# Side-chain variation in an antibody Fv directed at the PydA carrier domain

The target was the carrier domain of PydA, a hybrid polyketide synthase and nonribosomal peptide synthetase from Acremonium sp. The site was a largely helical surface with both hydrophobic and charged side chains.

Target sequence: TQLTEAESELAQIWKDVLPQQLQEVHLIDGASDFFQVGGNSMLLIELRRLVASRLQVDIPLLRLFESSTLGAMAAVIQDLS

Starting antibody Fv: VH: QVQLQESGPGLVKPSETLSLTCTVSGFSLTDYNVHWVRQAPGKGLEWLGVIETDGNATYNTPFTSRLTISVDTSKNQFSLKLSSVTAADTAVYYCARQDRDTIAHWGQGTLVTVSS VL: EIVLTQSPDFQSVTPKEKVTITCRASQSVNNSLHWYQQKPDQSPKLLIKHASTLESGIPSRFSGSGSGTDFTLTINSLEAEDAATYYCQQNDGLPLTFGQGTKLEIK

Backbone model:
């Protein structure tokens, strides 16, 4: 299924944050879970920073933990924008 | 070449505020998150919190009411303040730089003793 | 909070022996488990990252294995300078947590 515009923007941020070797092996879609594709809490901190700088949304870290799939995370970011 | 150096008073009285600085060299503090970790004498390591490159801090839950971590980019320094200290806050305090998702560069640590 | 439990707490060992230290997590941390060595009066030193990846400059007698909840640090032929306290550390969740430590002493 094709990504929405919001999901596509967020997927690029995920690719910039996640370990390089995992990025090249996985297809990221709306059901992909950040923690299952190589993310962790310290990389989630980096992701929050990039969301703030690139998408101009200041999202609490806890909200990112609670919505860890690409689709759910994109929806939360869109709701706060 | 990457260095972090903790400094502050070695002795703090109970109920007062513990203040530490972490002076860095060999990297730009706008590019890396910095963590604070402490270790009571003879005990294990305890994570206190992290400050992100934009100045946003996240604290370990027991410390949210007493702990402030901040950054001063003009001085290449990070700061830690812990209010209302007790003997339980006696520890070696470390600052450490995050490299992607690991913590590999640590300061030497500074001992703070809380005693009357 | 994710609790890391190390075993043993303390071990007195003879040089050249194989030493095994375990770390058990209270929930899965995938491979986000790292090992540190700390000698007296020194800061922690990263040995193993992501369960099994040896940090640059660390001797090959150190190795790590495991995933999920059960992890092992192995010192294949103990050297005298390996007397230290060893900690596992996870960063899969916040807060970051460390195991309680395993102290190795030379007999």
């Amino acid at each position: 299924t094709q990504l929405t515009e919001a999901e596509s923007e967020l997927a690029q941020i995920w690719k910039d944050v996640l370990p390089q070797q995992l990025q090249e092996v996985h297809l990221i879609d709306g059901a992909s879970d950040f923690f299952q594709v190589g993310g962790n809490s310290m990389l989630l901190i980096e992701l929050r920073r990039l969301v703030a700088s690139r998408l101009q949304v200041d999202i609490p870290l806890l909200r990112l933990f609670e919505s860890s799939t690409l689709g759910a995370m994109a929806a939360v970011i869109q709701d706060l924008s | 070449q990457v260095q972090l150096q903790e400094s502050g008073p070695g002795l703090v009285k109970p109920s007062e505020t513990l203040s530490l600085t972490c002076t860095v060299s060999g990297f730009s503090l706008t590019d890396y998150n910095v963590h604070w970790v402490r270790q009571a004498p003879g005990k294990g390591l305890e994570w206190l919190g992290v400050i992100e490159t934009d100045g946003n801090a996240t604290y370990n839950t027991p410390f949210t009411s007493r702990l402030t971590i901040s950054v001063d980019t003009s001085k290449n320094q990070f700061s830690l303040k812990l209010s209302s200290v007790t003997a339980a806050d006696t520890a070696v305090y470390y600052c450490a730089r995050q490299d992607r998702d690991t913590i590999a560069h640590w300061g030497q640590g500074t001992l703070v003793t809380v005693s009357s | 909070e994710i609790v890391l439990t190390q075993s043993p707490d303390f071990q007195s060992v003879t040089p050249k022996e194989k030493v095994t230290i375990t770390c058990r997590a209270s929930q899965s941390v995938n491979n986000s488990l790292h090992w540190y060595q700390q000698k007296p009066d020194q800061s922690p030193k990263l040995l193993i990252k992501h369960a099994s990846t040896l940090e640059s400059g660390i001797p090959s007698r150190f190795s790590g294995s495991g995933s999920g909840t059960d992890f092992t640090l192995t010192i294949n032929s103990l050297e005298a300078e390996d007397a230290a306290t060893y900690y596992c550390q996870q960063n899969d969740g916040l807060p970051l947590t460390f195991g309680q430590g395993t102290k190795l002493e030379i007999k």

The site included target residues F35, Q36, S41, M42, L43, I45, R48, R49, L61 and F65 in helices, and G39 and N40 in a loop. Antibody residues are marked HC (heavy chain) or LC (light chain) and numbered sequentially along each chain; residues without a prefix belong to the target. All structures and binding outcomes were predicted by computation, and none was measured.

## 1. LC L94V

In terms of predicted binding, LC L94V was a step backward from the starting design. The CDR-L3 leucine had rested against S41, L61 and F65, whereas the valine variant could not be placed reliably on the target. The shorter branch may have failed to reach this largely hydrophobic patch.

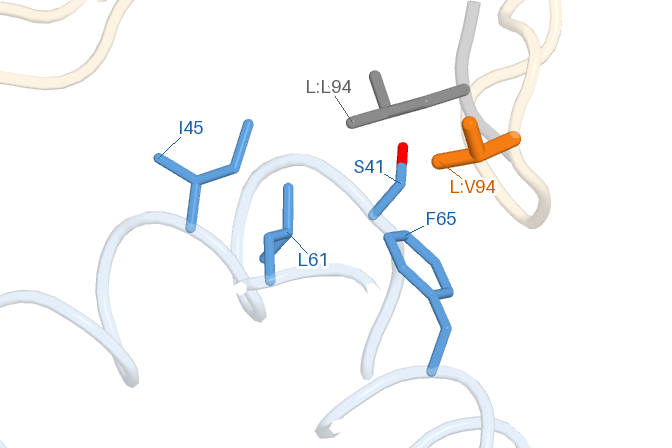
LC L94V beside S41, I45, L61 and F65, with the old side chain gray, the new one orange and target residues blue. In every panel, a dashed line is a polar contact in that particular model; the text follows the consensus of the predictions, so the two can differ.

## 2. HC D101M

HC D101M merited attention because it was predicted to impair binding. The CDR-H3 aspartate had hydrogen-bonded to N40 and lain against N40 and L43. Methionine gave no dependable model of the complex, so loss of that hydrogen bond was only a possible cause.

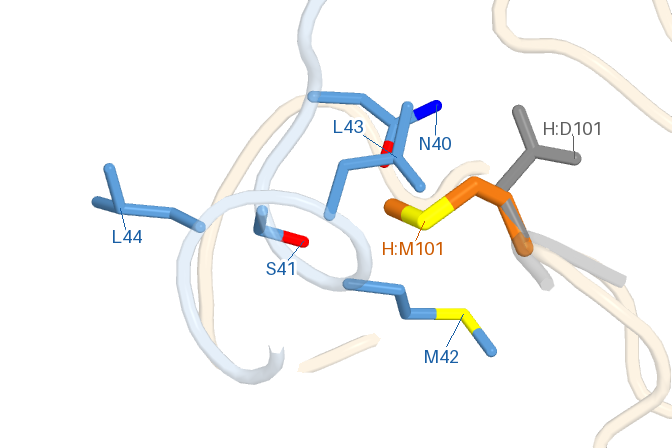
HC D101M, superimposed on the earlier design's pose, near N40, M42 and L43.

## 3. HC Q98D

For HC Q98D, predicted binding deteriorated relative to the starting design. The CDR-H3 glutamine had touched M42 and hydrogen-bonded to its backbone. The variant's pose was uncertain, but a shorter, charged side chain plausibly made a poor neighbor for methionine.

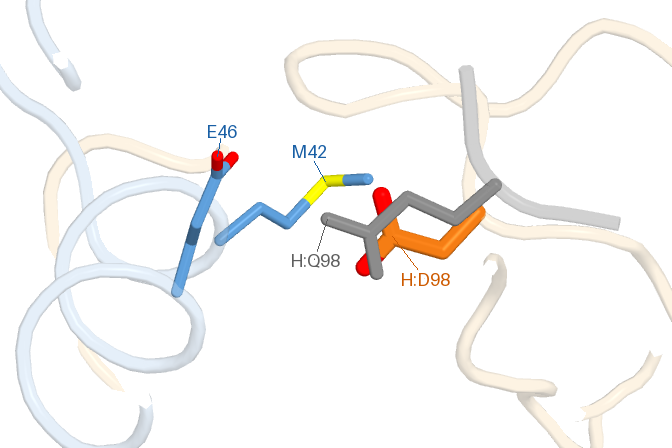
HC Q98D with target M42 and E46.

## 4. LC D92I

In computed binding, LC D92I was a large improvement over the starting design. This CDR-L3 position kept its backbone-to-backbone hydrogen bond with S41, and isoleucine added side-chain contact with N40. The gain may have come from that packing, from removing a charge that is costly to bury, or from both. The mutation was carried forward.

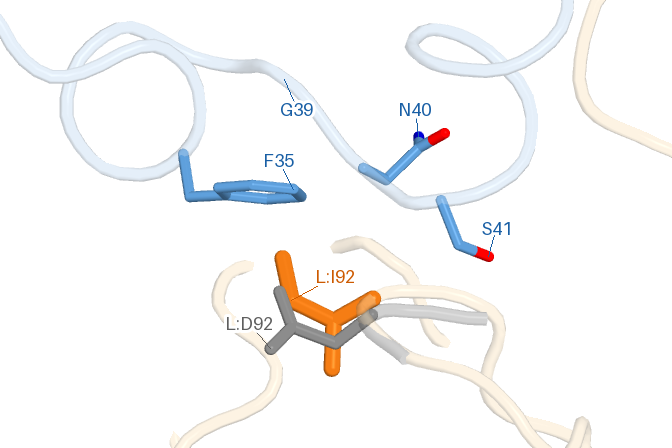
LC D92I with target F35, G39, N40 and S41.

## 5. HC N33K

HC N33K was of interest because it greatly impaired predicted binding compared with the best design so far. The CDR-H1 asparagine had hydrogen-bonded to E46. Lysine formed a salt bridge with E46 and lay against it and I45, but also brought its positive charge close to R49. Repulsion or crowding may have outweighed the new ion pair.

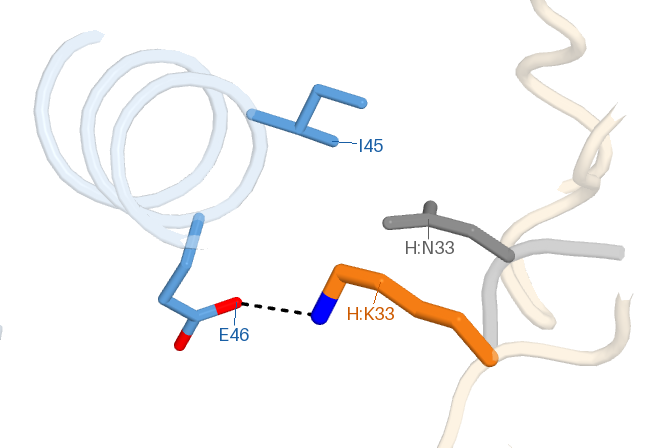
HC N33K with target I45 and E46.

## 6. HC N33F

With HC N33F, modelled binding deteriorated sharply. Phenylalanine exchanged the hydrogen bond to E46 for packing against I45, E46 and R49. Both larger residues had now added contacts yet fared much worse, suggesting that the position suited a small, neutral, polar side chain.

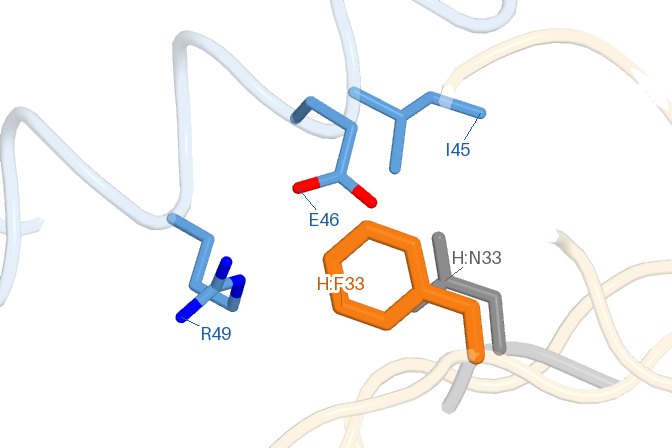
HC N33F with target I45, E46 and R49.

## 7. HC E52W

In terms of predicted binding, HC E52W was a long step backward from the best design so far. The CDR-H2 glutamate had contacted I45 and R48 and formed a salt bridge with the latter. Tryptophan left the binding mode unresolved, perhaps because a bulky, uncharged ring fitted poorly beside the target's arginines.

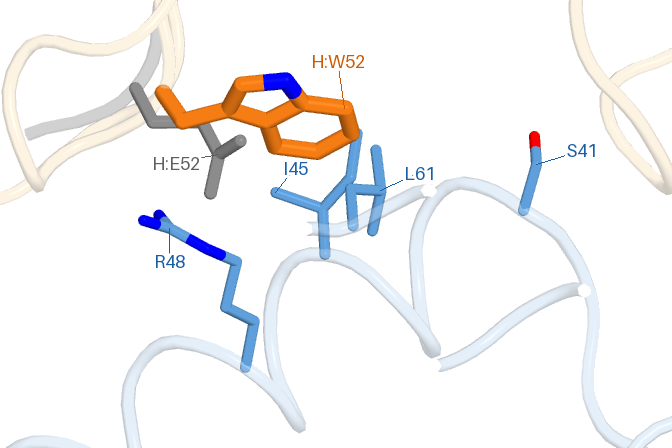
HC E52W, superimposed on the earlier design's pose, near S41, I45, R48 and L61.

## 8. HC D101L

HC D101L deserved notice because it weakened computed binding. Leucine preserved the contact with L43 but could not hydrogen-bond to N40. Elsewhere, HC H35, HC V50 and HC T58 gained contacts, while HC R100 lost its bond to V17 and HC I103 its contact with M42. Taken with the methionine variant, this suggested that the polar link to N40 mattered more than added hydrophobic surface.

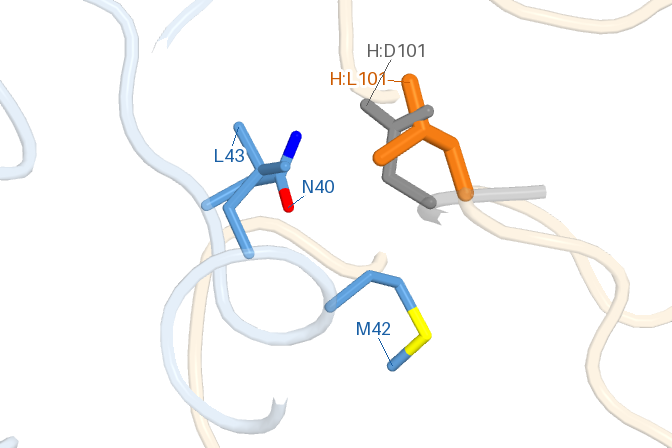
HC D101L with target N40, M42 and L43.

## 9. HC R100I

For HC R100I, predicted binding declined relative to the best design so far. The CDR-H3 arginine had hydrogen-bonded to the backbone of V17 and L18 and leaned on L43. Isoleucine only grazed M42 and L43. It probably lacked the necessary reach and hydrogen-bond donors, and a new contact between HC T58 and L61 did not compensate.

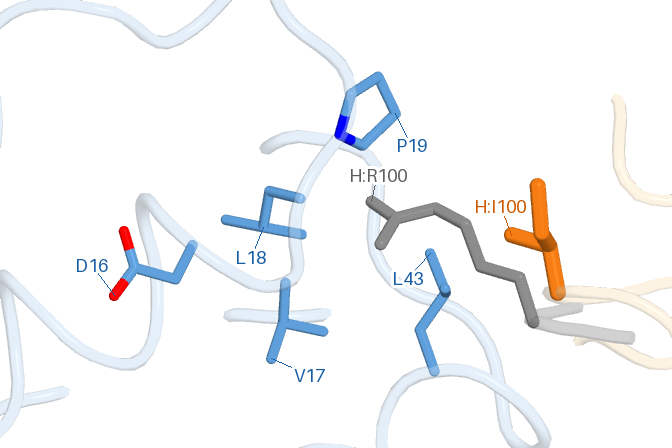
HC R100I with target V17, L18 and L43.

## 10. HC E52D

In modelled binding, HC E52D was an improvement over the best design so far. The shorter aspartate gave up the R48 salt bridge and only brushed I45, R48 and R49, and HC R100 lost its bond to V17. However, HC T53 gained a hydrogen bond to R49, HC D54 settled against that arginine, and HC H35 met M42. The benefit therefore seemed indirect, with the smaller acid letting CDR-H2 engage R49. The mutation was retained alongside LC D92I.

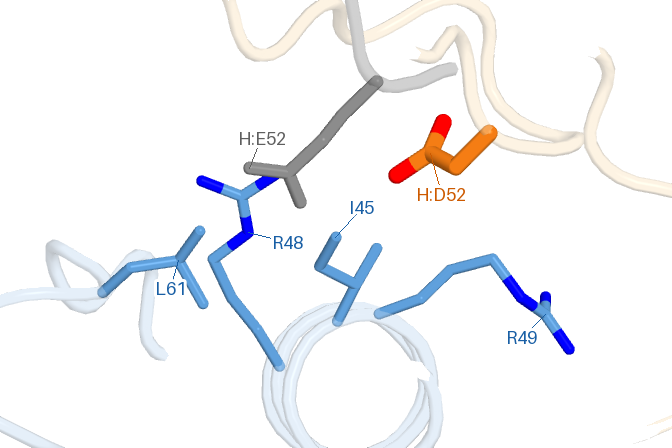
HC E52D with target I45, R48, R49 and L61.

## 11. HC T58Y

HC T58Y merited attention because it was predicted to improve binding. Tyrosine at this CDR-H2 position kept threonine's hydrogen bond to R48 and contact with L61, and also reached I45. HC D52 now packed against I45 and R49, although LC G93 lost its backbone bond to S41 and LC L94 its contact with F65. A ring tipped with a hydroxyl appeared well matched to hydrophobic residues bordering an arginine. This mutation was also carried forward.

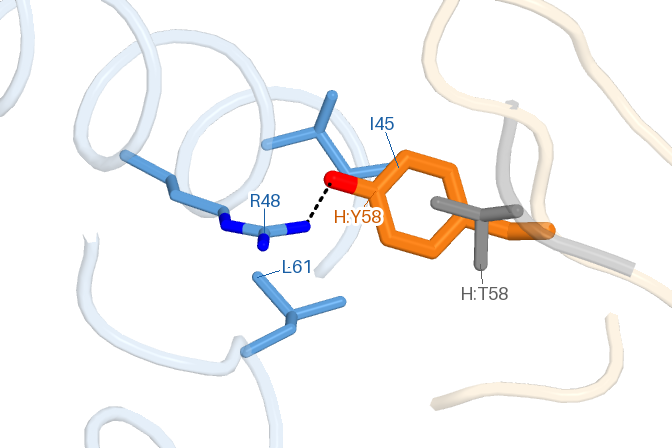
HC T58Y with target I45, R48 and L61.

## 12. LC G93K

With LC G93K, predicted binding remained essentially unchanged. Glycine and lysine alike merely skimmed S41 and F65 from CDR-L3, and the loss of packing between LC N91 and N40 carried no evident cost. Glycine was kept.

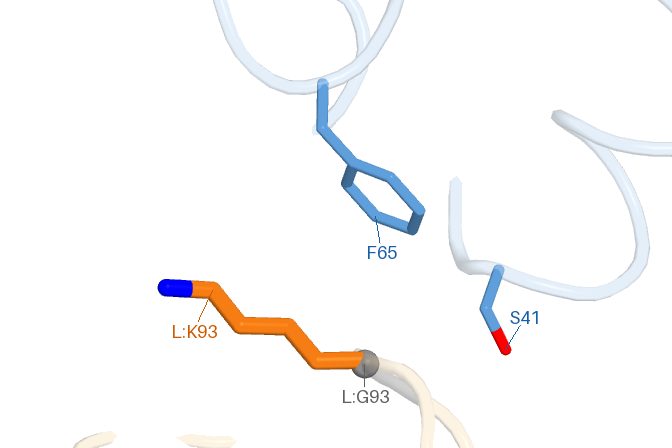
LC G93K with target S41 and F65.

## 13. LC N30G

In terms of computed binding, LC N30G was neither a clear gain nor a clear loss. The CDR-L1 asparagine had hydrogen-bonded to the backbone of F35, whereas glycine made no consistent contact. That bond apparently contributed little, perhaps because water could replace it. Asparagine was kept.

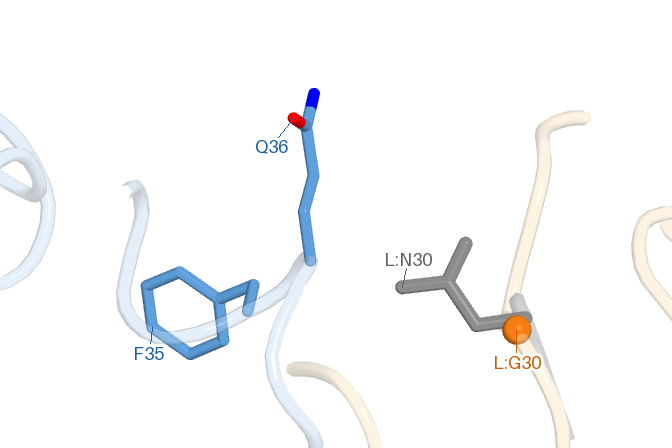
LC N30G with target F35 and Q36.

## 14. LC G93N

LC G93N was of interest because it hardly moved predicted binding. Like glycine and lysine, asparagine made only glancing contact with S41 and F65, consistent with a tolerant position. The mutation was not adopted.

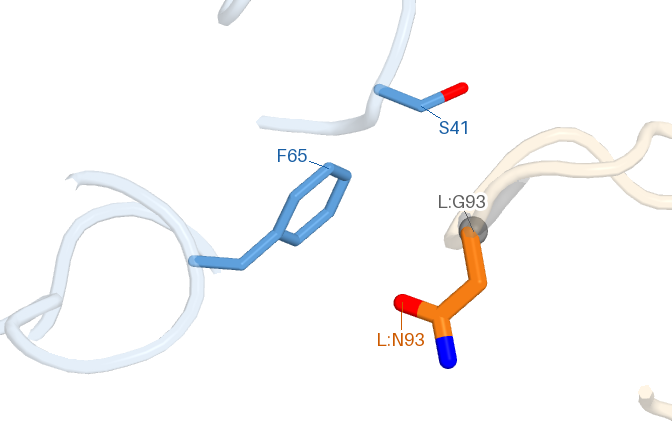
LC G93N with target S41 and F65.

## 15. LC N91W

For LC N91W, modelled binding deteriorated greatly relative to the best design so far. Tryptophan at this CDR-L3 position preserved the backbone hydrogen bonds to S41 and the contact with M42 but no longer packed against N40, while HC R100 regained its bond to V17. These changes did not explain so large a penalty, since the same N40 contact had been lost harmlessly in design 12. Strain from the bulky ring was one possibility.

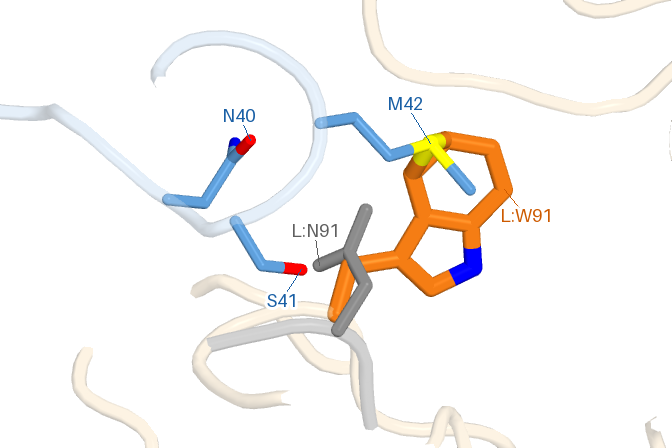
LC N91W with target N40, S41 and M42.

## 16. HC Y58L

In predicted binding, HC Y58L was a major step backward from the best design so far. Leucine still touched I45 but lost both L61 and the hydrogen bond to R48, and HC D52 ceased to pack against I45 and R49. Threonine and tyrosine had each engaged R48 and L61, which suggested that hydrophobicity alone was insufficient here.

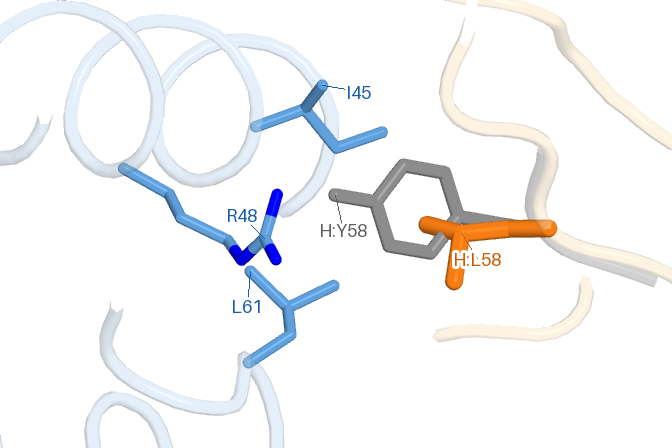
HC Y58L with target I45, R48 and L61.

## The best design and the preferences of the site

Design 11 ranked best overall. It combined LC D92I, HC E52D and HC T58Y, had a confidently modelled interface, and was predicted to bind far better than the starting design.

Its sequence was: VH: QVQLQESGPGLVKPSETLSLTCTVSGFSLTDYNVHWVRQAPGKGLEWLGVIDTDGNAYYNTPFTSRLTISVDTSKNQFSLKLSSVTAADTAVYYCARQDRDTIAHWGQGTLVTVSS VL: EIVLTQSPDFQSVTPKEKVTITCRASQSVNNSLHWYQQKPDQSPKLLIKHASTLESGIPSRFSGSGSGTDFTLTINSLEAEDAATYYCQQNIGLPLTFGQGTKLEIK

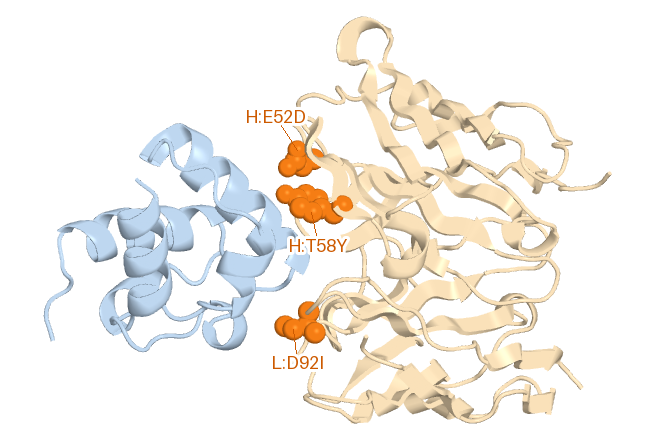
The whole final complex, with the target pale blue, the antibody pale orange and side chains that differ from the start as orange spheres.

Around target N40 to L43, the predictions favored a combination of backbone hydrogen bonds and close packing. LC N91 and LC I92 held S41 through their backbones, with asparagine much preferred to tryptophan at the former and isoleucine to aspartate at the latter, where it lay against F35 and N40. HC H35, HC Q98, LC N91 and LC L96 surrounded M42, and HC D101 offered N40 a hydrogen-bond acceptor. Leucine at LC 94, glutamine at HC 98 and arginine at HC 100 each outranked the shorter replacement tried.

Around target I45, R48, R49 and L61, the predictions favored a hydroxyl-bearing aromatic residue at HC 58 and a short acid at HC 52, with HC T53 and HC D54 engaging R49. They also preferred the small, polar asparagine at HC 33, while LC 30 and LC 93 tolerated the changes tried. They disfavored bulk at HC 33, HC 52 and LC 91, positive charge close to R49, and nonpolar replacements for the hydrogen-bonding side chains at HC 58, HC 100 and HC 101.